The target is a bacterial CDP-paratose 2-epimerase, or possibly one domain of it. The site spans its N-terminal strand, an arginine-rich helix face and its C-terminal tail. The structures and binding effects described here are all computed, not measured.

Target sequence: MDSLTFYRAGGSHHLVALQRFPLPPPEVFPLFADASNLEPMTPGWLRFRIRTEMPIFMGAGTLIEYRLRLWGVPVRWKTLIAKWDPPRSFVDEQIRGPYAEWVHVHTFTEKDGGTLMEDHVRYRLPLGWAGRLAHPVVRDRLRRIFLHRRAVVADLLEPGGRQAGVSLGPEAR

Starting minibinder, 68 residues: NLPDIDEEELEKLIEKYKDKILKKIKKKKPKGPVFVELFEVYNEDDDDYLVLYLKSKDKKFDIQFKLE

Each mutant is made from, and compared with, the incumbent, the best design so far. Substitutions always refer to the binder.

## Mutant 1

Should p.Leu2Lys, p.Pro3Tyr and p.Leu38Tyr be avoided as a set? In the opening loop, Leu2 grazes target Thr5 and Pro3 rests on target Tyr7. Leu38, in the first strand, meets target Asp2 and Arg150.

Yes, predicted binding drops sharply, and no reliable binding arrangement emerges. Tyrosine may be too bulky at 38, though the loop substitutions could share the blame.

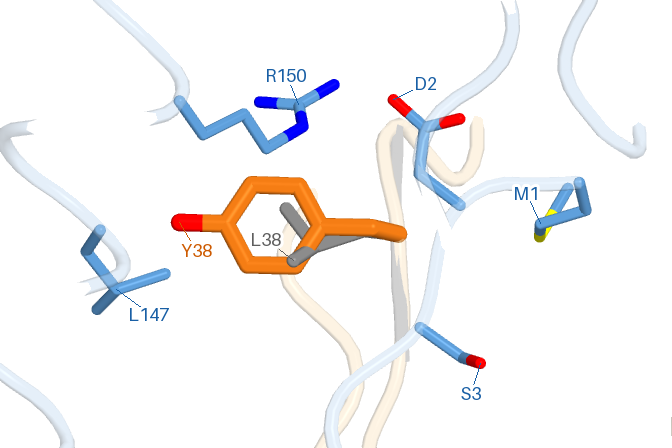
Overlaid on the incumbent's pose, p.Leu38Tyr (old side chain gray, new orange) appears with target Met1, Asp2, Ser3, Leu147 and Arg150 (blue). In every panel, a dashed line is a polar contact in that particular model; the text goes by what most predictions agree on, which may be fewer bonds.

## Mutant 2

Is there any binding benefit from p.Pro30Gln, p.Val36Phe and p.Tyr53Arg? Loop residue Pro30 has no lasting contact. First-strand Val36 nestles among target Met1, Val166 and Leu168, and second-strand Tyr53 leans on target Leu147.

None. The set is a large predicted liability, leaving the binder's placement uncertain. Phenylalanine may crowd the valine's niche, and Arg53 may be repelled by the target helix's arginines.

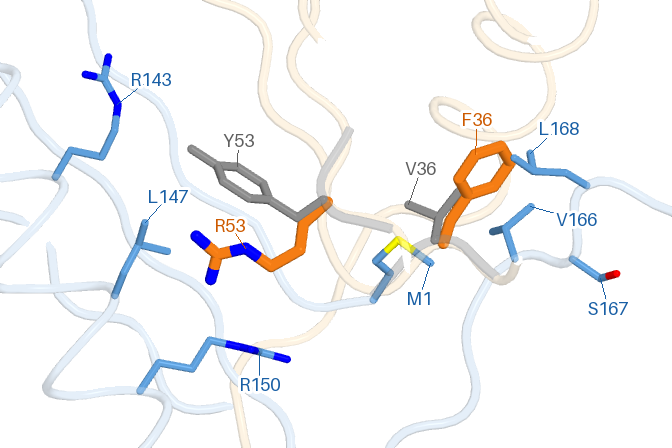
An overlay on the incumbent's pose shows p.Val36Phe and p.Tyr53Arg with target Met1, Arg143, Leu147, Arg150 and Val166 to Leu168.

## Mutant 3

Does the binder attach better after p.Pro3Lys, p.Val36Ile and p.Leu38Gly? The old residues touch target Tyr7, the niche around target Met1, and target Asp2 and Arg150, respectively.

No, it is predicted to attach far less well, with no trustworthy docking. Glycine is a plausible culprit, since it removes a packing side chain and tends to destabilize strands.

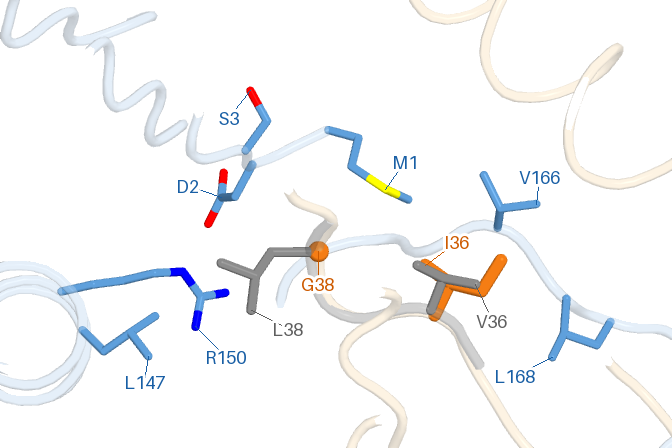
Laid onto the incumbent's pose, p.Val36Ile and p.Leu38Gly appear with target Met1 to Ser3, Leu147, Arg150, Val166 and Leu168.

## Mutant 4

Does combining p.Ile25Trp, p.Val36Trp and p.Asn43Glu help, hurt or do nothing? Helix residue Ile25 brushes target Leu168 and Ala172, Val36 pairs backbones with target Val166, and first-strand Asn43 skims target Phe6 and Arg139.

It hurts predicted binding badly, and the binder shifts. Trp25 finds no stable contact and Trp36 keeps only target Met1, although Glu43 gains a backbone hydrogen bond to target Arg139. The big rings probably pry the binder from the target's tail.

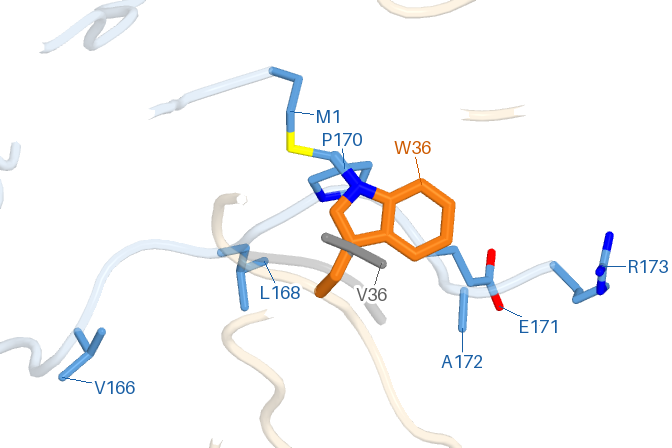
Here p.Val36Trp is shown with target Met1, Val166, Leu168 and Pro170 to Arg173.

## Mutant 5

What happens to binding with p.Glu11Asp, p.Glu37Leu and p.Glu40Ala? Helix residue Glu11 grazes target Val166, and first-strand Glu37 grazes target Met1, Asp2 and Arg150. Glu40 lies against target Leu4 and Phe6 and forms a salt bridge with target Arg143.

Binding is predicted to deteriorate greatly, and the complex becomes ill-defined. Losing Glu40's charge and packing is the likeliest cause, though it is not tested alone.

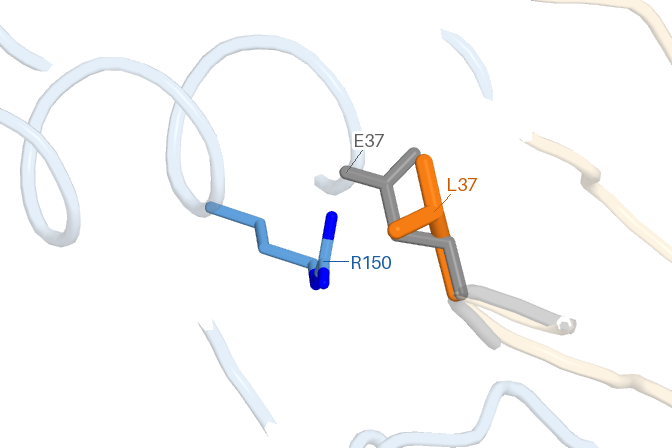
An overlay on the incumbent's pose shows p.Glu37Leu beside target Arg150.

## Mutant 6

Are p.Leu38Ala and p.Asn43Met expected to increase affinity? Leu38 sits against target Asp2 and Arg150, while Asn43 only just reaches target Phe6 and Arg139.

No, a large decrease is expected, with no dependable placement. Alanine may be too short to cover the surface that leucine does.

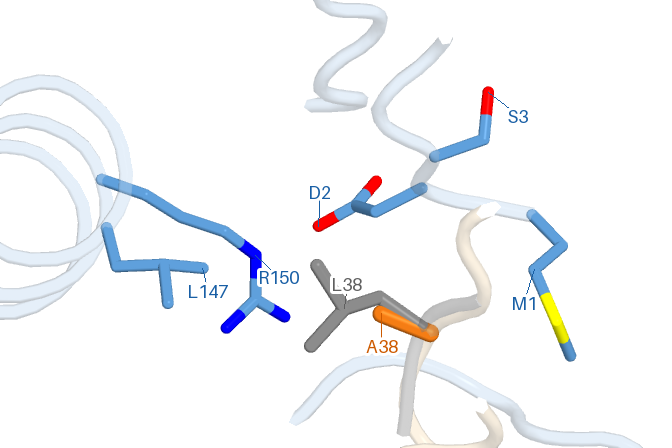
Laid onto the incumbent's pose, p.Leu38Ala appears with target Met1 to Ser3, Leu147 and Arg150.

## Mutant 7

Should the helix substitutions p.Glu11Leu and p.Leu22Tyr be avoided? Glu11 brushes target Val166, and Leu22 rests on target Ala172.

No, they boost predicted binding, and both are carried forward in a new incumbent. Each new side chain keeps its predecessor's contact, while binder Val36 stops packing against target Val166. The contacts do not explain the gain, though leucine may suit a nonpolar neighbor better than glutamate does.

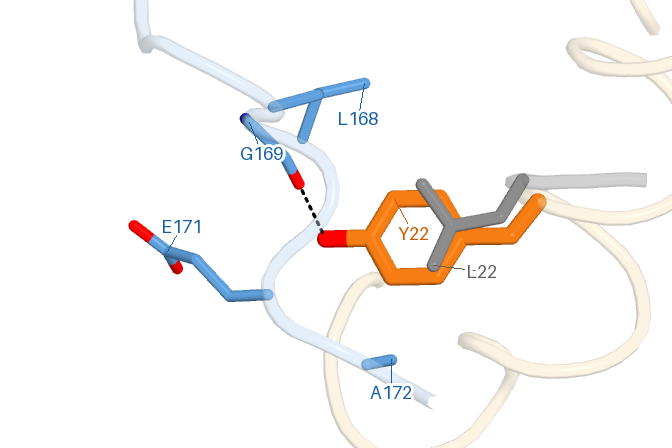
Here p.Leu22Tyr is shown with target Leu168, Gly169, Glu171 and Ala172.

## Mutant 8

Is there any binding benefit from p.Glu7Asp, p.Glu37Trp and p.Glu40Ala? Helix residue Glu7 leans on target Val166, Glu37 lightly touches target Met1, Asp2, Arg150 and Ala164, and Glu40 pairs with target Arg143.

None. This is a severe predicted liability, and the binder cannot be placed reliably. A second setback involving p.Glu40Ala suggests the salt bridge matters, although both mutants also make position 37 hydrophobic.

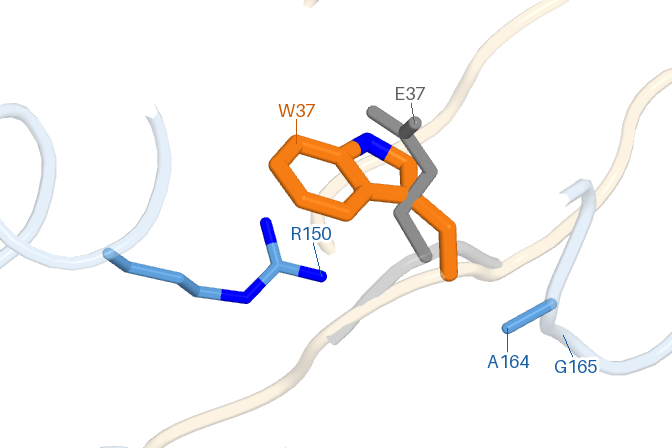
An overlay on the incumbent's pose shows p.Glu37Trp with target Arg150, Ala164 and Gly165.

## Mutant 9

Could you say whether the binder attaches better after p.Tyr22Trp, p.Tyr42Trp and p.Tyr53Val? Tyr22 touches target Ala172, first-strand Tyr42 lies against target Phe6 and Arg139, and Tyr53 covers target Leu147.

No, it attaches much less well in the model, which settles on no convincing complex. The tryptophans may be oversized, or valine too short to reach target Leu147.

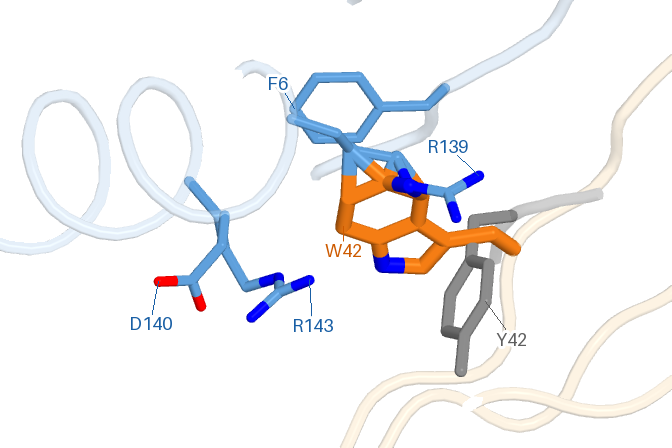
Here p.Tyr42Trp is shown with target Phe6, Arg139, Asp140 and Arg143.

## Mutant 10

How do p.Asp4Val, p.Pro33Asp and p.Leu38Met rate: helpful, harmful or neutral? Loop residues Asp4 and Pro33 have no lasting contacts, while Leu38 now meets target Asp2, Leu147 and Arg150.

They help predicted binding, and all three join the incumbent. Val4 settles on target Thr5 and Val16, Asp33 forms a salt bridge with target Arg173, and flexible Met38 adds target Ser3 to leucine's contacts. Extra nonpolar packing and charge pairing could both contribute.

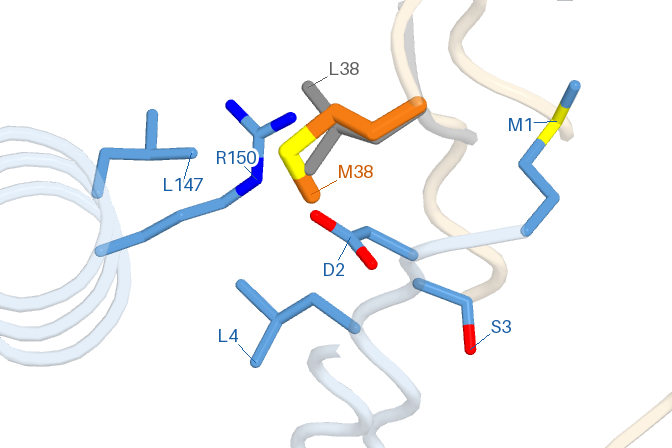
Here p.Leu38Met is shown with target Met1 to Leu4, Leu147 and Arg150.

## Mutant 11

What happens to binding with p.Ile14Asn, p.Ile25Thr and p.Tyr42Glu? The helix isoleucines rest on target Leu168 and Ala172, respectively, and Tyr42 on target Phe6 and Arg139.

Predicted binding deteriorates steeply, with no clear docking. Three packing side chains become more polar, and any attraction between Glu42 and target Arg139 apparently cannot compensate.

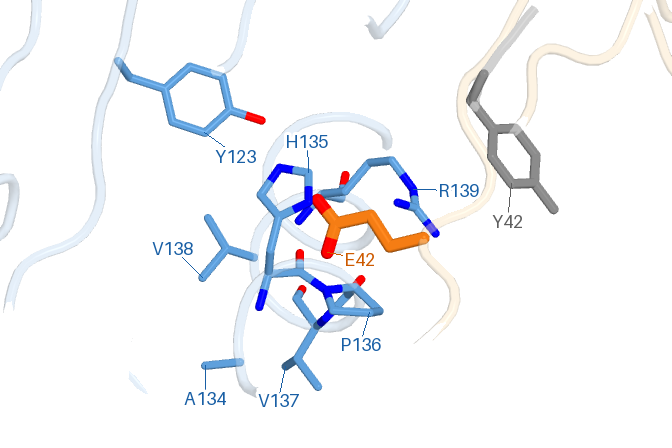
Laid onto the incumbent's pose, p.Tyr42Glu appears with target Tyr123 and Ala134 to Arg139.

## Mutant 12

Are p.Ile14Tyr, p.Met38Glu and p.Tyr42Asp expected to increase affinity? Ile14 touches target Leu168, Met38 spans target Asp2, Ser3, Leu147 and Arg150, and Tyr42 meets target Phe6 and Arg139.

No, a large decrease is expected, and the arrangement is unresolved. Despite the nearby target arginines, positions 38 and 42 seem to need packing more than negative charge. Glu38 may also repel target Asp2.

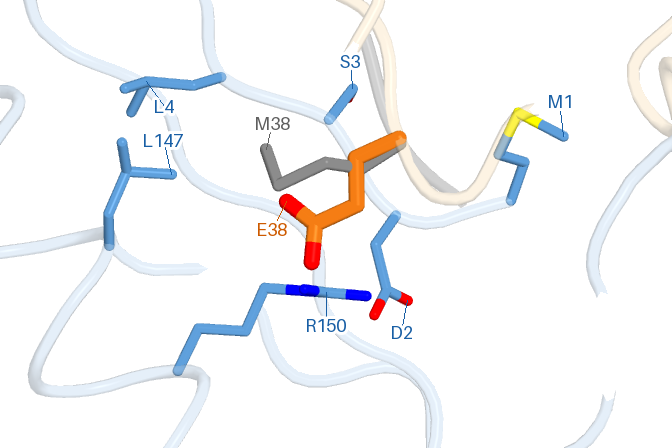
An overlay on the incumbent's pose shows p.Met38Glu with target Met1 to Leu4, Leu147 and Arg150.

## Mutant 13

Should p.Lys26Arg and p.Glu37Gln be avoided? Helix residue Lys26 lies along target Arg173, and Glu37 skims target Met1 and Arg150.

Not necessarily. The pair is predicted to be about neutral, so the incumbent stays. Arg26 keeps lysine's contact and hydrogen-bonds to the backbone of target Glu171, Gln37 remains peripheral, and binder Glu7 loses its packing against target Val166. Small gains and losses may cancel.

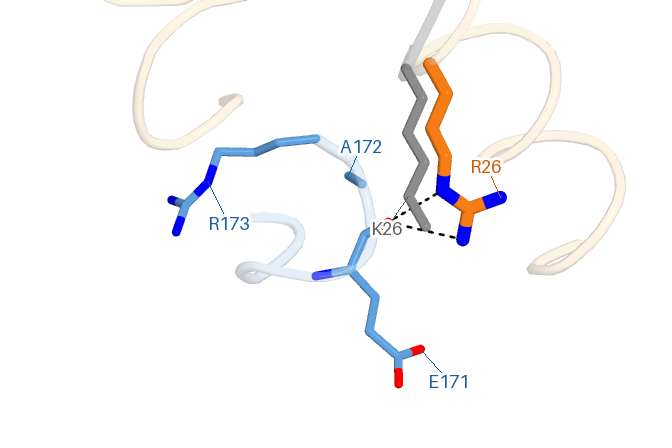
Here p.Lys26Arg is shown with target Glu171, Ala172 and Arg173.

## Mutant 14

Is there any binding benefit from p.Ile25Thr and p.Phe39Leu? Ile25 touches target Ala172. First-strand Phe39 covers target Met1 and Ser3 and pairs backbones with target Asp2 and Leu4.

None. The pair is a predicted liability, although both positions keep those contacts. Elsewhere, binder Val4 loses target Thr5 and Val16 and binder Val36 loses target Met1, while new contacts form along the target's tail. The smaller side chains may let the binder settle differently.

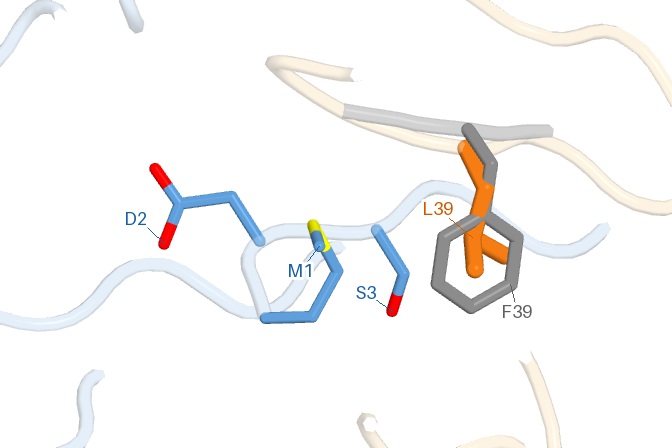
Here p.Phe39Leu is shown with target Met1, Asp2 and Ser3.

## Mutant 15

Does the binder attach better after p.Leu11Ile, p.Asp33Pro and p.Glu37Arg? Leu11 now rests on target Val166, Asp33 pairs with target Arg173, and Glu37 brushes target Met1 and Arg150.

No, it is predicted to attach less well. Ile11 only grazes its partner, Pro33 gives up the salt bridge, and Arg37 puts positive charge near target Arg150. Poorer electrostatics and looser packing probably add up.

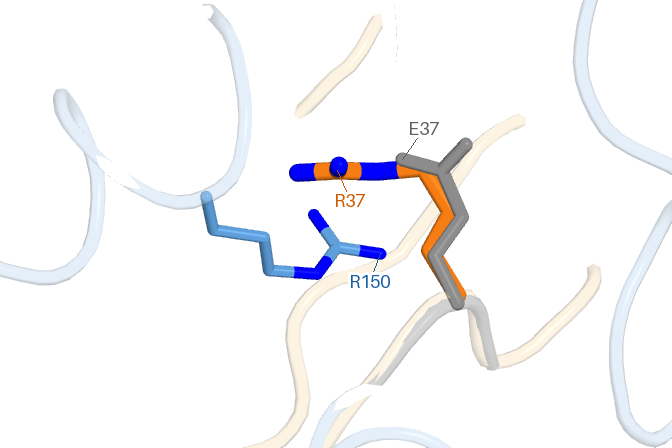
Here p.Glu37Arg is shown beside target Arg150.

## Mutant 16

Does combining p.Pro3Gly, p.Ile25Val and p.Lys26Arg help, hurt or do nothing? Pro3 now lacks a stable contact, Ile25 touches target Ala172, and Lys26 lies along target Arg173.

It helps predicted binding, and all three are kept. Gly3 skims target Thr5 and Tyr7, Val25 and Arg26 retain the old contacts, and Arg26 hydrogen-bonds to the backbone of target Glu171. Binder Asn1 gains a hydrogen bond to the backbone of target Arg8, and binder Val34 and Leu54 close around target Leu168. Since p.Lys26Arg is neutral alongside p.Glu37Gln, a more flexible loop or the smaller Val25 may matter here.

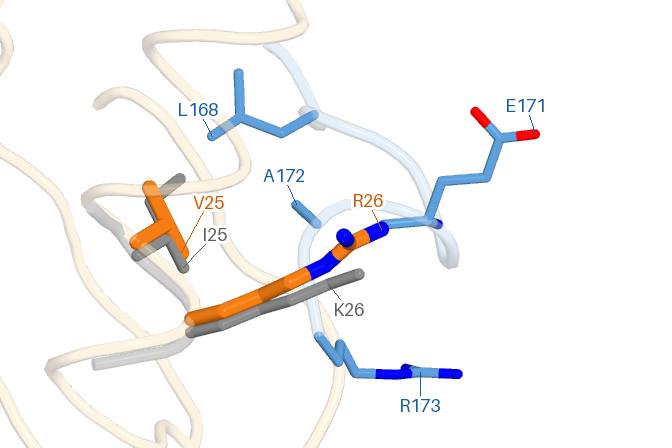
Here p.Lys26Arg and p.Ile25Val are shown with target Leu168 and Glu171 to Arg173.

## The resulting design

Which design is best overall? Mutant 16 is, with a confidently modelled interface and far better predicted binding than the start. It carries p.Pro3Gly, p.Asp4Val, p.Glu11Leu, p.Leu22Tyr, p.Ile25Val, p.Lys26Arg, p.Pro33Asp and p.Leu38Met.

Final sequence: NLGVIDEEELLKLIEKYKDKIYKKVRKKKPKGDVFVEMFEVYNEDDDDYLVLYLKSKDKKFDIQFKLE

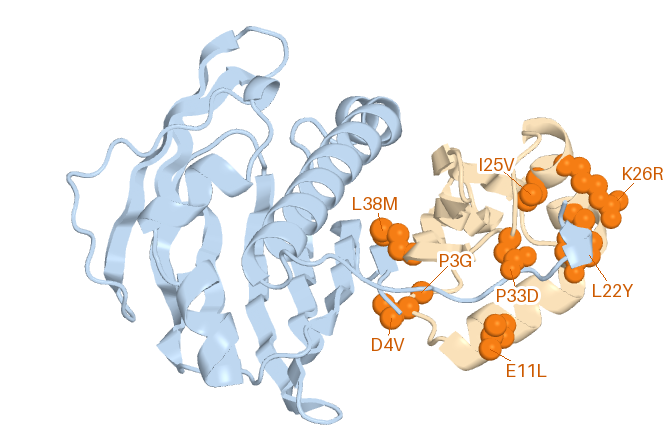
The whole final complex shows the target in pale blue and the binder in pale orange, with side chains that differ from the start as orange spheres.

## What does this target want from a binder?

The predictions favor a backbone that pairs with both ends of the target: binder Val34 and Val36 with target Leu168 and Val166, and binder Phe39, Val41 and Asn43 along target Asp2, Leu4 and Phe6. Side-chain preferences are inferred, since no substitution is tested alone.

On the binder's strands, the predictions favor compact valine at 36, methionine or leucine at 38, phenylalanine at 39 and tyrosine at 42 and 53. Aliphatic residues at 11, 14 and 25, together with Tyr22, suit the target's tail, where Arg26 adds a hydrogen bond. Binder Val4 covers target Thr5 and Val16. Acidic residues at binder positions 33, 40 and 44 meet target Arg173, Arg143 and Arg139, respectively.

The predictions disfavor designs with large rings at 36, tiny, aromatic or acidic residues at 38, alanine at 40, acids or tryptophan at 42, or arginine at 37 or 53, near the target's positively charged helix.